# Reshaping a minibinder for myosin-VIIb

The target is the MyTH4 domain of human unconventional myosin-VIIb. The site combines a helical face, a neighbouring strand and surrounding loops.

Target sequence: EAAEQNVSRICHKIYFPNDTSEMLEVVANTRVRDVCDSIATRLQLASWEGCSLFIKISDKVISQKEGDFFFDSLREVSDWVKKNKPQKEGAPVTLPYQVYFMRKLWL

Starting minibinder, 93 residues: NRTAVAMADLANALTEERLSKRRIRRAADDVEREMRSGSGAEFFAGEGGAEDAREMRRLLREIRRLLRRPLDDVRLDLHDIRLDIVDIMRRNQ

Modelled complex:
């Protein structure tokens, strides 16, 4: 009920390790695990065990917590970027981070 | 709800890739229009909705101010506004 009337789809690009990407529809209260479930379904995987969402900033990769709201996780990264890498030089840039779905490293 | 759809469309226009002043302006105008309609009254009907409506109007003004600058200079600011819009949408469902 509440899920269908006031919940409109927001698009976010999700990248894969081979640098392809998919445009995923999410909602404002989508959790990270819900995104992973949607990706697994789209890719016809039985599960996303051993995988998760990561945020790539420059040459760094930060894991997202599976229970967090997807957009809260993005807010934390955006706040970090503003604090640590103020935008100064005039070169045009894309958003400073990208979201990847990939296998967890040897954790 | 047409206000929710307009807000989602604006949030999508504010994401990265190739930002378009024309698309962002049109999407912002659509949000303002729907907020003045019955769909806006419905969307913001709940507790705290009036304050969220005021905040959304403030964000629209800020977007219009930022559009007077080169978009590459304000990309992160627009991204923050996108996150604020999503927060409003979450609070009003």
């Amino acid at each position: 009920e509440a899920a269908e009337q006031n919940v409109s789809r927001i698009c976010h690009k999700i990248y894969f390790p081979n640098d392809t990407s998919e445009m995923l529809e999410v909602v404002a209260n989508t959790r990270v695990r819900d995104v992973c479930d949607s990706i697994a379904t789209r890719l016809q995987l039985a599960s996303w065990e051993g995988c998760s969402l990561f945020i790539k900033i420059s040459d760094k990769v930060i894991s997202q917590k599976e229970g967090d709201f997807f957009f809260d996780s993005l807010r934390e990264v955006s706040d970090w970027v503003k604090k640590n890498k103020p935008q100064k030089e005039g070169a045009p840039v894309t958003l400073p981070y990208q979201v990847y779905f990939m296998r967890k490293l040897w954790l | 709800n047409r206000t929710a759809v307009a807000m989602a469309d604006l949030a999508n226009a504010l994401t990265e890739e190739r930002l378009s002043k024309r698309r962002i302006r049109r999407a912002a105008d659509d949000v303002e229009r729907e907020m003045r309609s019955g769909s806006g009254a419905e969307f913001f009907a709940g507790e705290g909705g009036a304050e969220d409506a005021r905040e959304m109007r403030r964000l629209l003004r800020e977007i219009r101010r930022l559009l007077r600058r080169p978009l590459d200079d304000v990309r992160l600011d627009l991204h923050d506004i996108r996150l604020d819009i999503v927060d409003i949408m979450r609070r009003n469902q």

All structures and binding changes here are computed, not measured. Each round modifies the current lead, the best design so far, and substitutions carry forward only when they improve on it.

## Round 1

Problem: How does p.Leu83Gln, in binder helix 5, affect predicted binding?

Solution: It brings a slight predicted loss. Leucine rests against target Leu74 and Arg75. Glutamine keeps Arg75 and hydrogen-bonds to the target's Phe71 backbone, but loses Leu74, suggesting that nonpolar packing is worth more here.

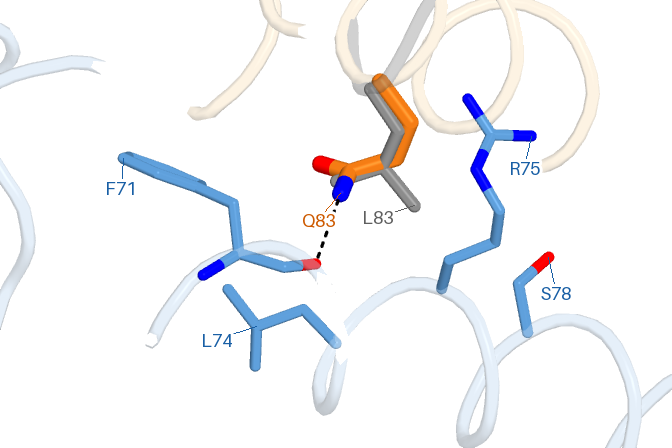
Binder p.Leu83Gln, with the old side chain gray, the new one orange, and target Phe71, Leu74 and Arg75 blue. Only one of the repeated predictions is pictured each time, with dashes for its possible hydrogen bonds; the text follows the consensus of the predictions, so the two can differ.

## Round 2

Problem: What does p.Asn12Ile do in helix 1?

Solution: The prediction stays about level. Asparagine hydrogen-bonds to the backbone of target Cys11, whereas isoleucine leans on target Ile10. Hydrophobic contact may offset the missing bond.

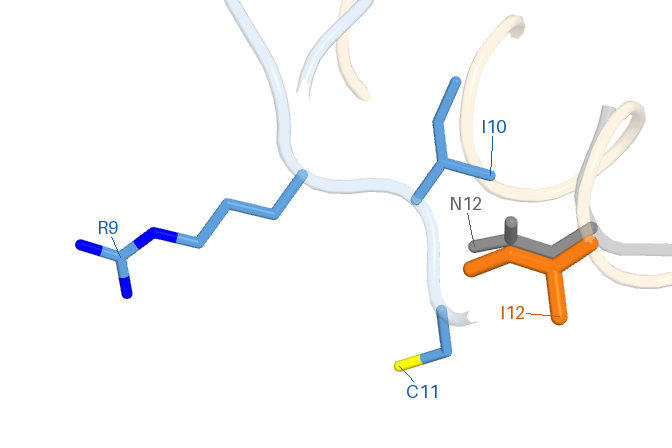
Substitution p.Asn12Ile beside target Arg9, Ile10 and Cys11.

## Round 3

Problem: What follows from p.Ala8Asp in helix 1, with p.Arg75Gly and p.Asp84Tyr in helix 5?

Solution: The predicted loss is large. Originally, binder Ala8 meets target Ser8, binder Arg75 contacts the target's Val93 loop, and binder Asp84 pairs with target Arg75. The variant cannot be placed reliably, so its contacts are unknown and no single substitution can be blamed.

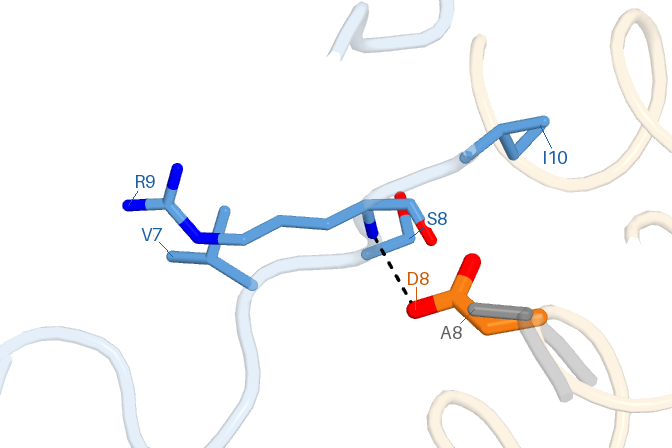
Substitution p.Ala8Asp near target Val7 through Ile10.

## Round 4

Problem: Does p.Met89Leu, in helix 5, shift the prediction?

Solution: Hardly at all. Methionine lies against target Ile10, while the shorter leucine only grazes that area. New contacts elsewhere, including with target Val7, may compensate.

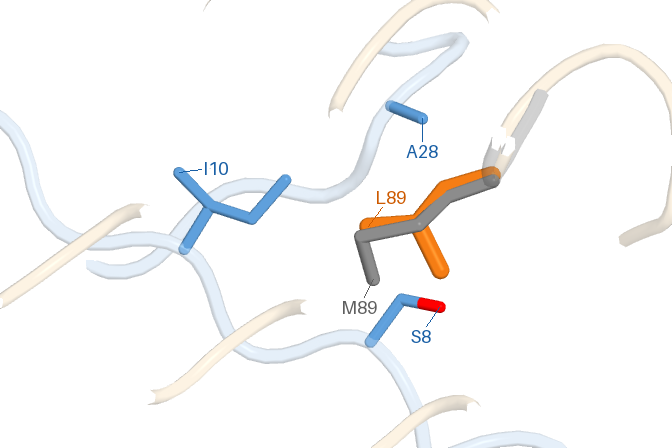
Substitution p.Met89Leu with target Ser8, Ile10 and Ala28.

## Round 5

Problem: How does p.Ala4Ser, early in helix 1, fare?

Solution: It comes out slightly ahead in the prediction and is kept. Serine preserves alanine's backbone hydrogen bond to target Ser8 and adds another through its hydroxyl, a plausible source of the gain.

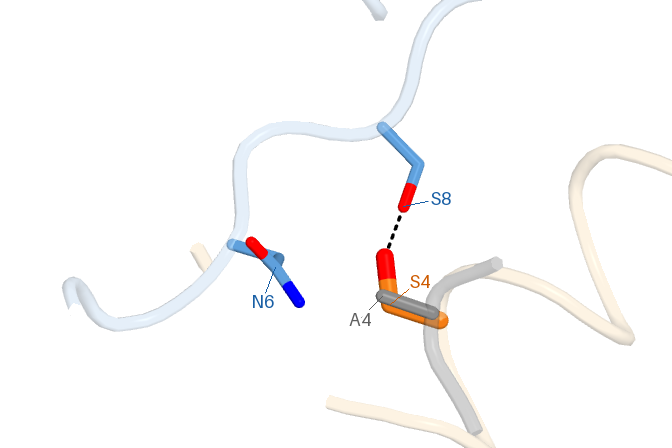
Substitution p.Ala4Ser beside target Asn6 and Ser8.

## Round 6

Problem: What happens when p.Asp73Ser removes a charge from helix 5?

Solution: Predicted binding is essentially unchanged. Aspartate has no consistent partner in this model, and serine's new contact with target Pro92 apparently adds little.

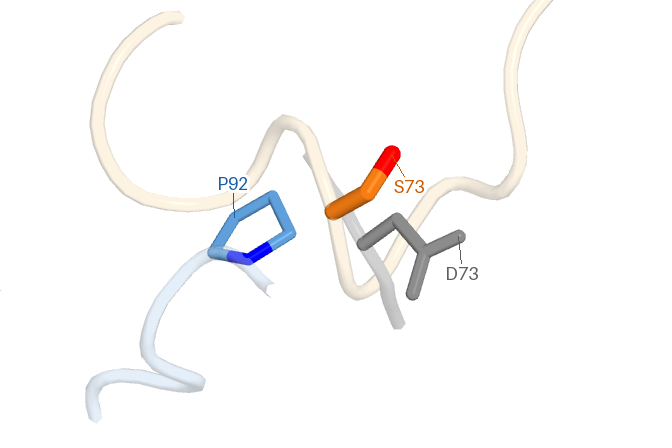
Substitution p.Asp73Ser near target Pro92.

## Round 7

Problem: What is the effect of p.Thr15Val in helix 1?

Solution: The prediction is roughly a tie. Threonine only brushes target Cys11 and Leu95, and the similarly sized valine finds no lasting contact. Swapping hydroxyl for methyl seems insufficient to engage this surface.

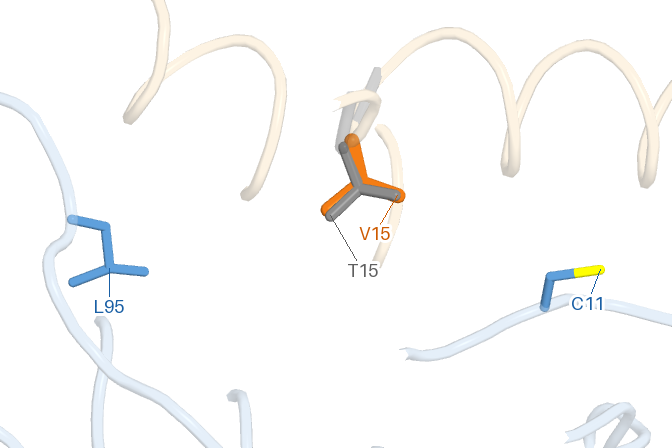
Substitution p.Thr15Val with target Cys11 and Leu95.

## Round 8

Problem: What is the effect of p.Thr15Phe at the same position?

Solution: A predicted gain makes this the current lead. Where threonine hardly reaches the target, phenylalanine settles against its His12 and Tyr97. The larger ring probably spans the gap to these aromatic neighbours.

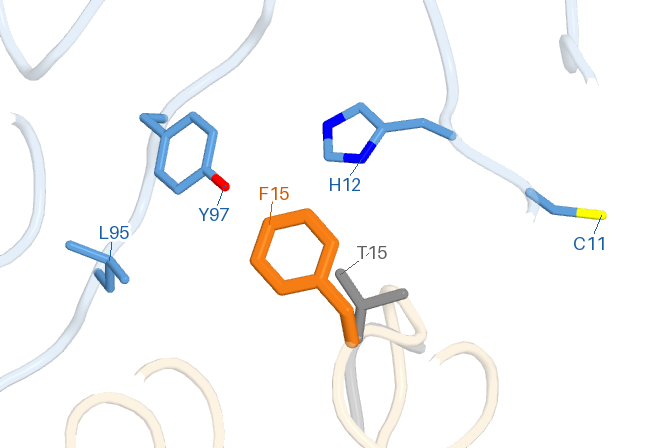
Substitution p.Thr15Phe among target Cys11, His12, Leu95 and Tyr97.

## Round 9

Problem: How do p.Asn1Ser at the N-terminus, p.Ala41Arg in helix 3 and p.Arg75Ser in helix 5 fare together?

Solution: They come out ahead in the prediction, and all carry forward. Binder Ser1 keeps a backbone hydrogen bond with target Gln5 and adds a bond to target Asn6. Before and after, binder position 41 has no stable contact and position 75 only a marginal one. Binder Phe15 also trades target Tyr97 for Phe71. The credit cannot be divided.

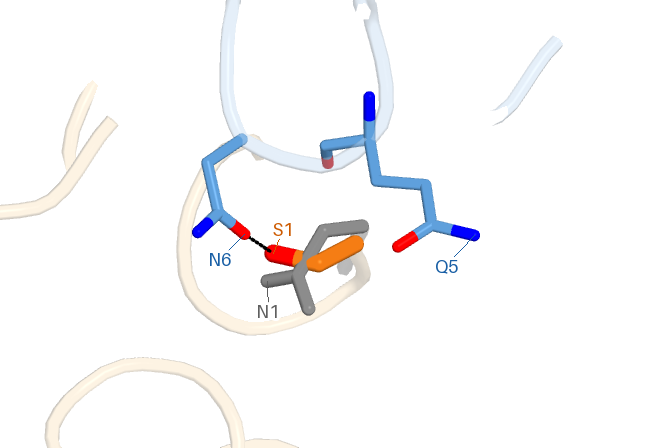
Substitution p.Asn1Ser beside target Gln5 and Asn6.

## Round 10

Problem: Where does p.Phe15Leu, in helix 1, leave the design?

Solution: Far behind in the prediction. Phenylalanine contacts target His12 and Phe71, while leucine retains only His12. The binder's N-terminal hydrogen bonds to target Gln5 and Asn6 also vanish, so the cost may extend beyond the lost ring.

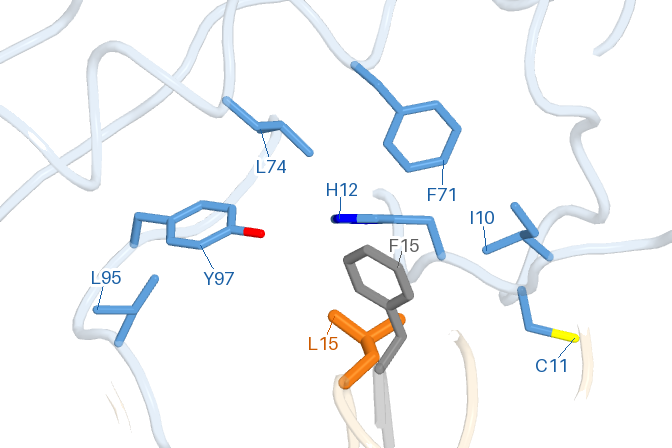
Substitution p.Phe15Leu with target His12, Phe71 and their neighbours.

## Round 11

Problem: What results from p.Val5Thr and p.Phe15Trp in helix 1, plus p.Arg90Asn in helix 5?

Solution: A large predicted loss. Binder position 5 still only skims target Ser8. Tryptophan reaches target His12 and Leu95 through Tyr97, but loses Phe71. Asparagine gives up arginine's salt bridge to target Asp72 and its packing against Asn29 and Phe69. The binder also shifts position. Added bulk or lost charge could be responsible, but neither is isolated.

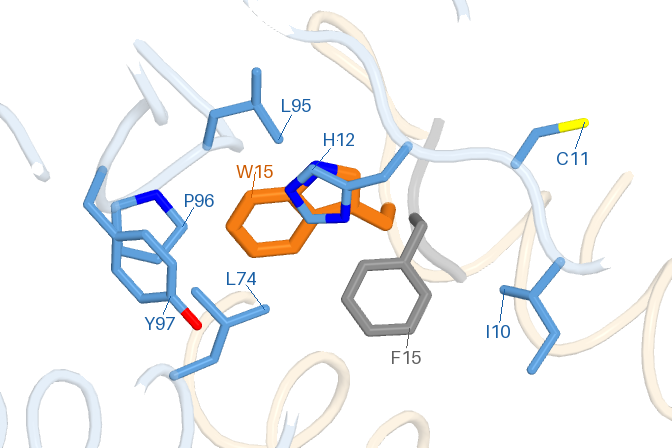
Substitution p.Phe15Trp among target His12, Leu95, Pro96 and Tyr97.

## Round 12

Problem: How does p.Phe15Gln in helix 1 compare with the current lead?

Solution: It comes out behind in the prediction. Glutamine touches and hydrogen-bonds to target His12 but loses Phe71. The polar bond apparently cannot replace the ring's packing.

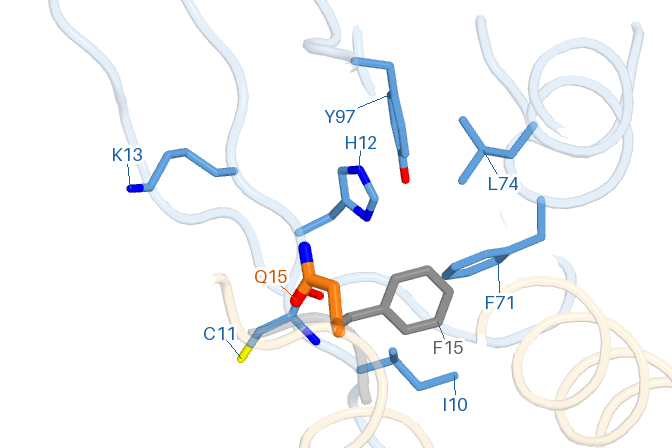
Substitution p.Phe15Gln near target His12, Lys13 and Phe71.

## Round 13

Problem: What do p.Ala11Ile and p.Phe15Leu in helix 1 do alongside p.Asp72Glu in helix 5?

Solution: They yield a predicted gain and all join the current lead. Isoleucine offers target Ile10 more hydrophobic surface than alanine does. Leucine contacts target His12 and Leu95, rather than His12 and Phe71, while glutamate remains peripheral near target Lys88. Binder Leu76 gains contact with target Ser78 and Lys82. Since p.Phe15Leu alone falls far behind, its companions matter. Ile11, one helical turn away, may restore lost bulk, but it is not tested separately.

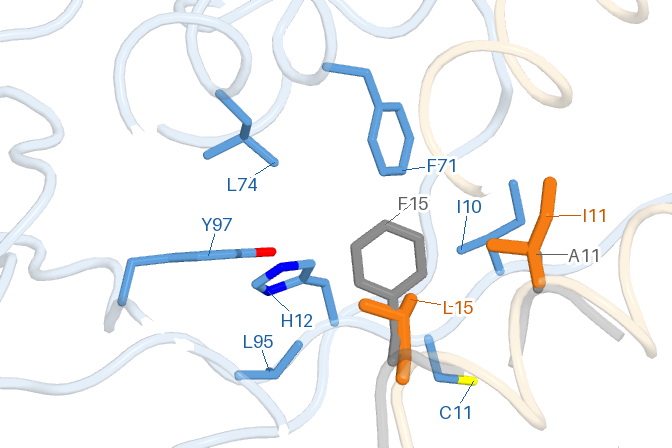
Substitutions p.Phe15Leu and p.Ala11Ile with target Ile10, His12, Phe71 and Leu95.

## Round 14

Problem: How does p.Asn12Ile in helix 1 fare in this background?

Solution: It is probably a predicted loss. Isoleucine again meets target Ile10, but now sacrifices hydrogen bonds to the backbones of both target Arg9 and Cys11. Asparagine's larger role may explain the difference from round 2.

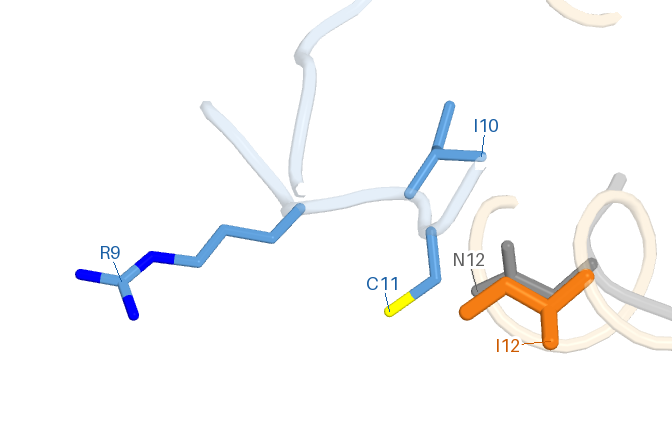
Substitution p.Asn12Ile alongside target Arg9, Ile10 and Cys11.

## Round 15

Problem: What does p.Asp84Gln do in helix 5?

Solution: The design falls behind in the prediction. Aspartate forms a salt bridge with target Arg75, whereas neutral glutamine has no persistent partner. This suggests that the charge pairing matters.

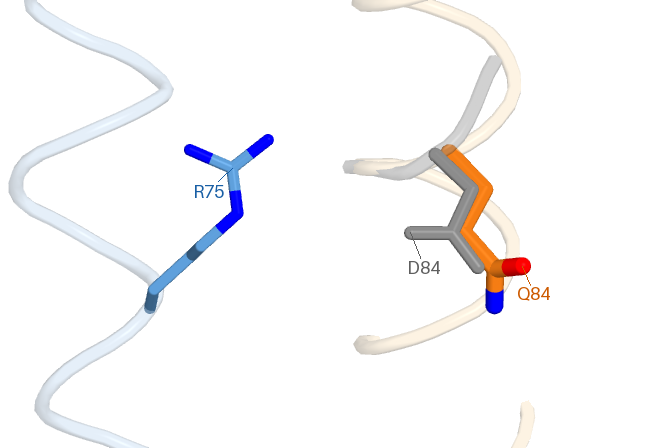
Substitution p.Asp84Gln near target Arg75.

## Round 16

Problem: Does p.Arg18Lys, in the loop after helix 1, make a difference?

Solution: The prediction holds about steady. Arginine makes no consistent contact and lysine merely brushes target Val93, as might be expected at an interface's edge.

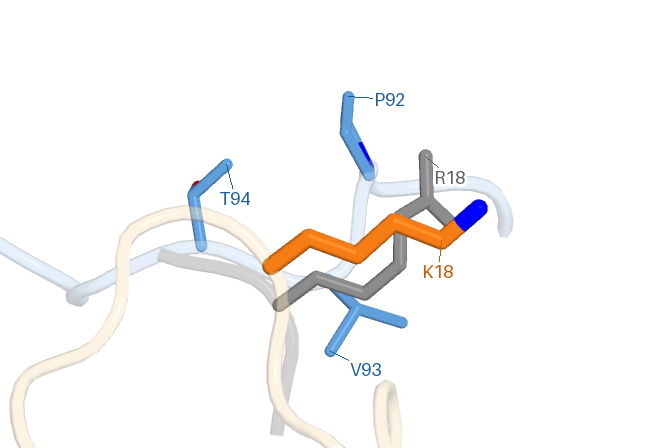
Substitution p.Arg18Lys beside target Pro92, Val93 and Thr94.

## Round 17

Problem: What comes of p.Met7Ile in helix 1, with p.Glu72Asp and p.His79Phe in helix 5?

Solution: The combination comes out far behind in the prediction. Binder position 7 stays unengaged, and the new aspartate meets target Pro92. Phenylalanine keeps histidine's contacts with target Val77 and Tyr97 but cannot make its hydrogen bond to the Leu74 backbone. Binder Leu15 also loses target His12 and Leu95. The missing bond is a plausible but unproven cause.

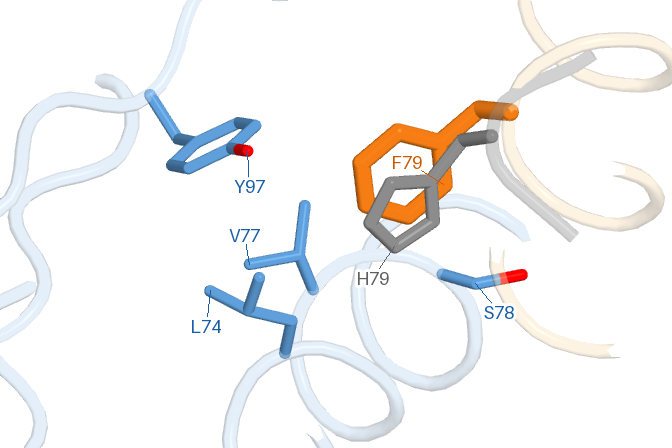
Substitution p.His79Phe among target Leu74, Val77, Ser78 and Tyr97.

## The final design and its lessons

The best design comes from round 13 and carries p.Asn1Ser, p.Ala4Ser, p.Ala11Ile, p.Thr15Leu, p.Ala41Arg, p.Asp72Glu and p.Arg75Ser. It is far ahead of the start in the prediction, with a confidently modelled interface.

Final sequence: SRTSVAMADLINALLEERLSKRRIRRAADDVEREMRSGSGREFFAGEGGAEDAREMRRLLREIRRLLRRPLEDVSLDLHDIRLDIVDIMRRNQ

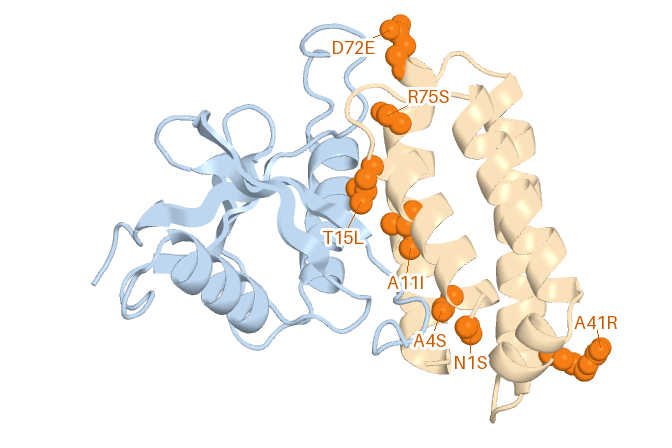
The final complex, with the target pale blue, the binder pale orange and side chains that differ from the start as orange spheres.

On binder helix 1, the predictions favor a small hydroxyl at position 4 for target Ser8, and probably asparagine at 12 for the target backbone. Position 15 favors a sizeable hydrophobic side chain against target His12: phenylalanine, or leucine when accompanied by binder Ile11 and Glu72.

On binder helix 5, the favored design keeps nonpolar Leu76, Leu83 and Val86, along with hydrogen-bonding His79. Its charges complement the target's: binder Asp80 faces target Lys82, binder Asp84 and Asp87 face target Arg75, and binder Arg90 faces target Asp72.

The predictions argue against glutamine at binder position 15 or 84, and mildly at 83. They also suggest caution in replacing binder His79 or Arg90, though that evidence comes only from combined substitutions.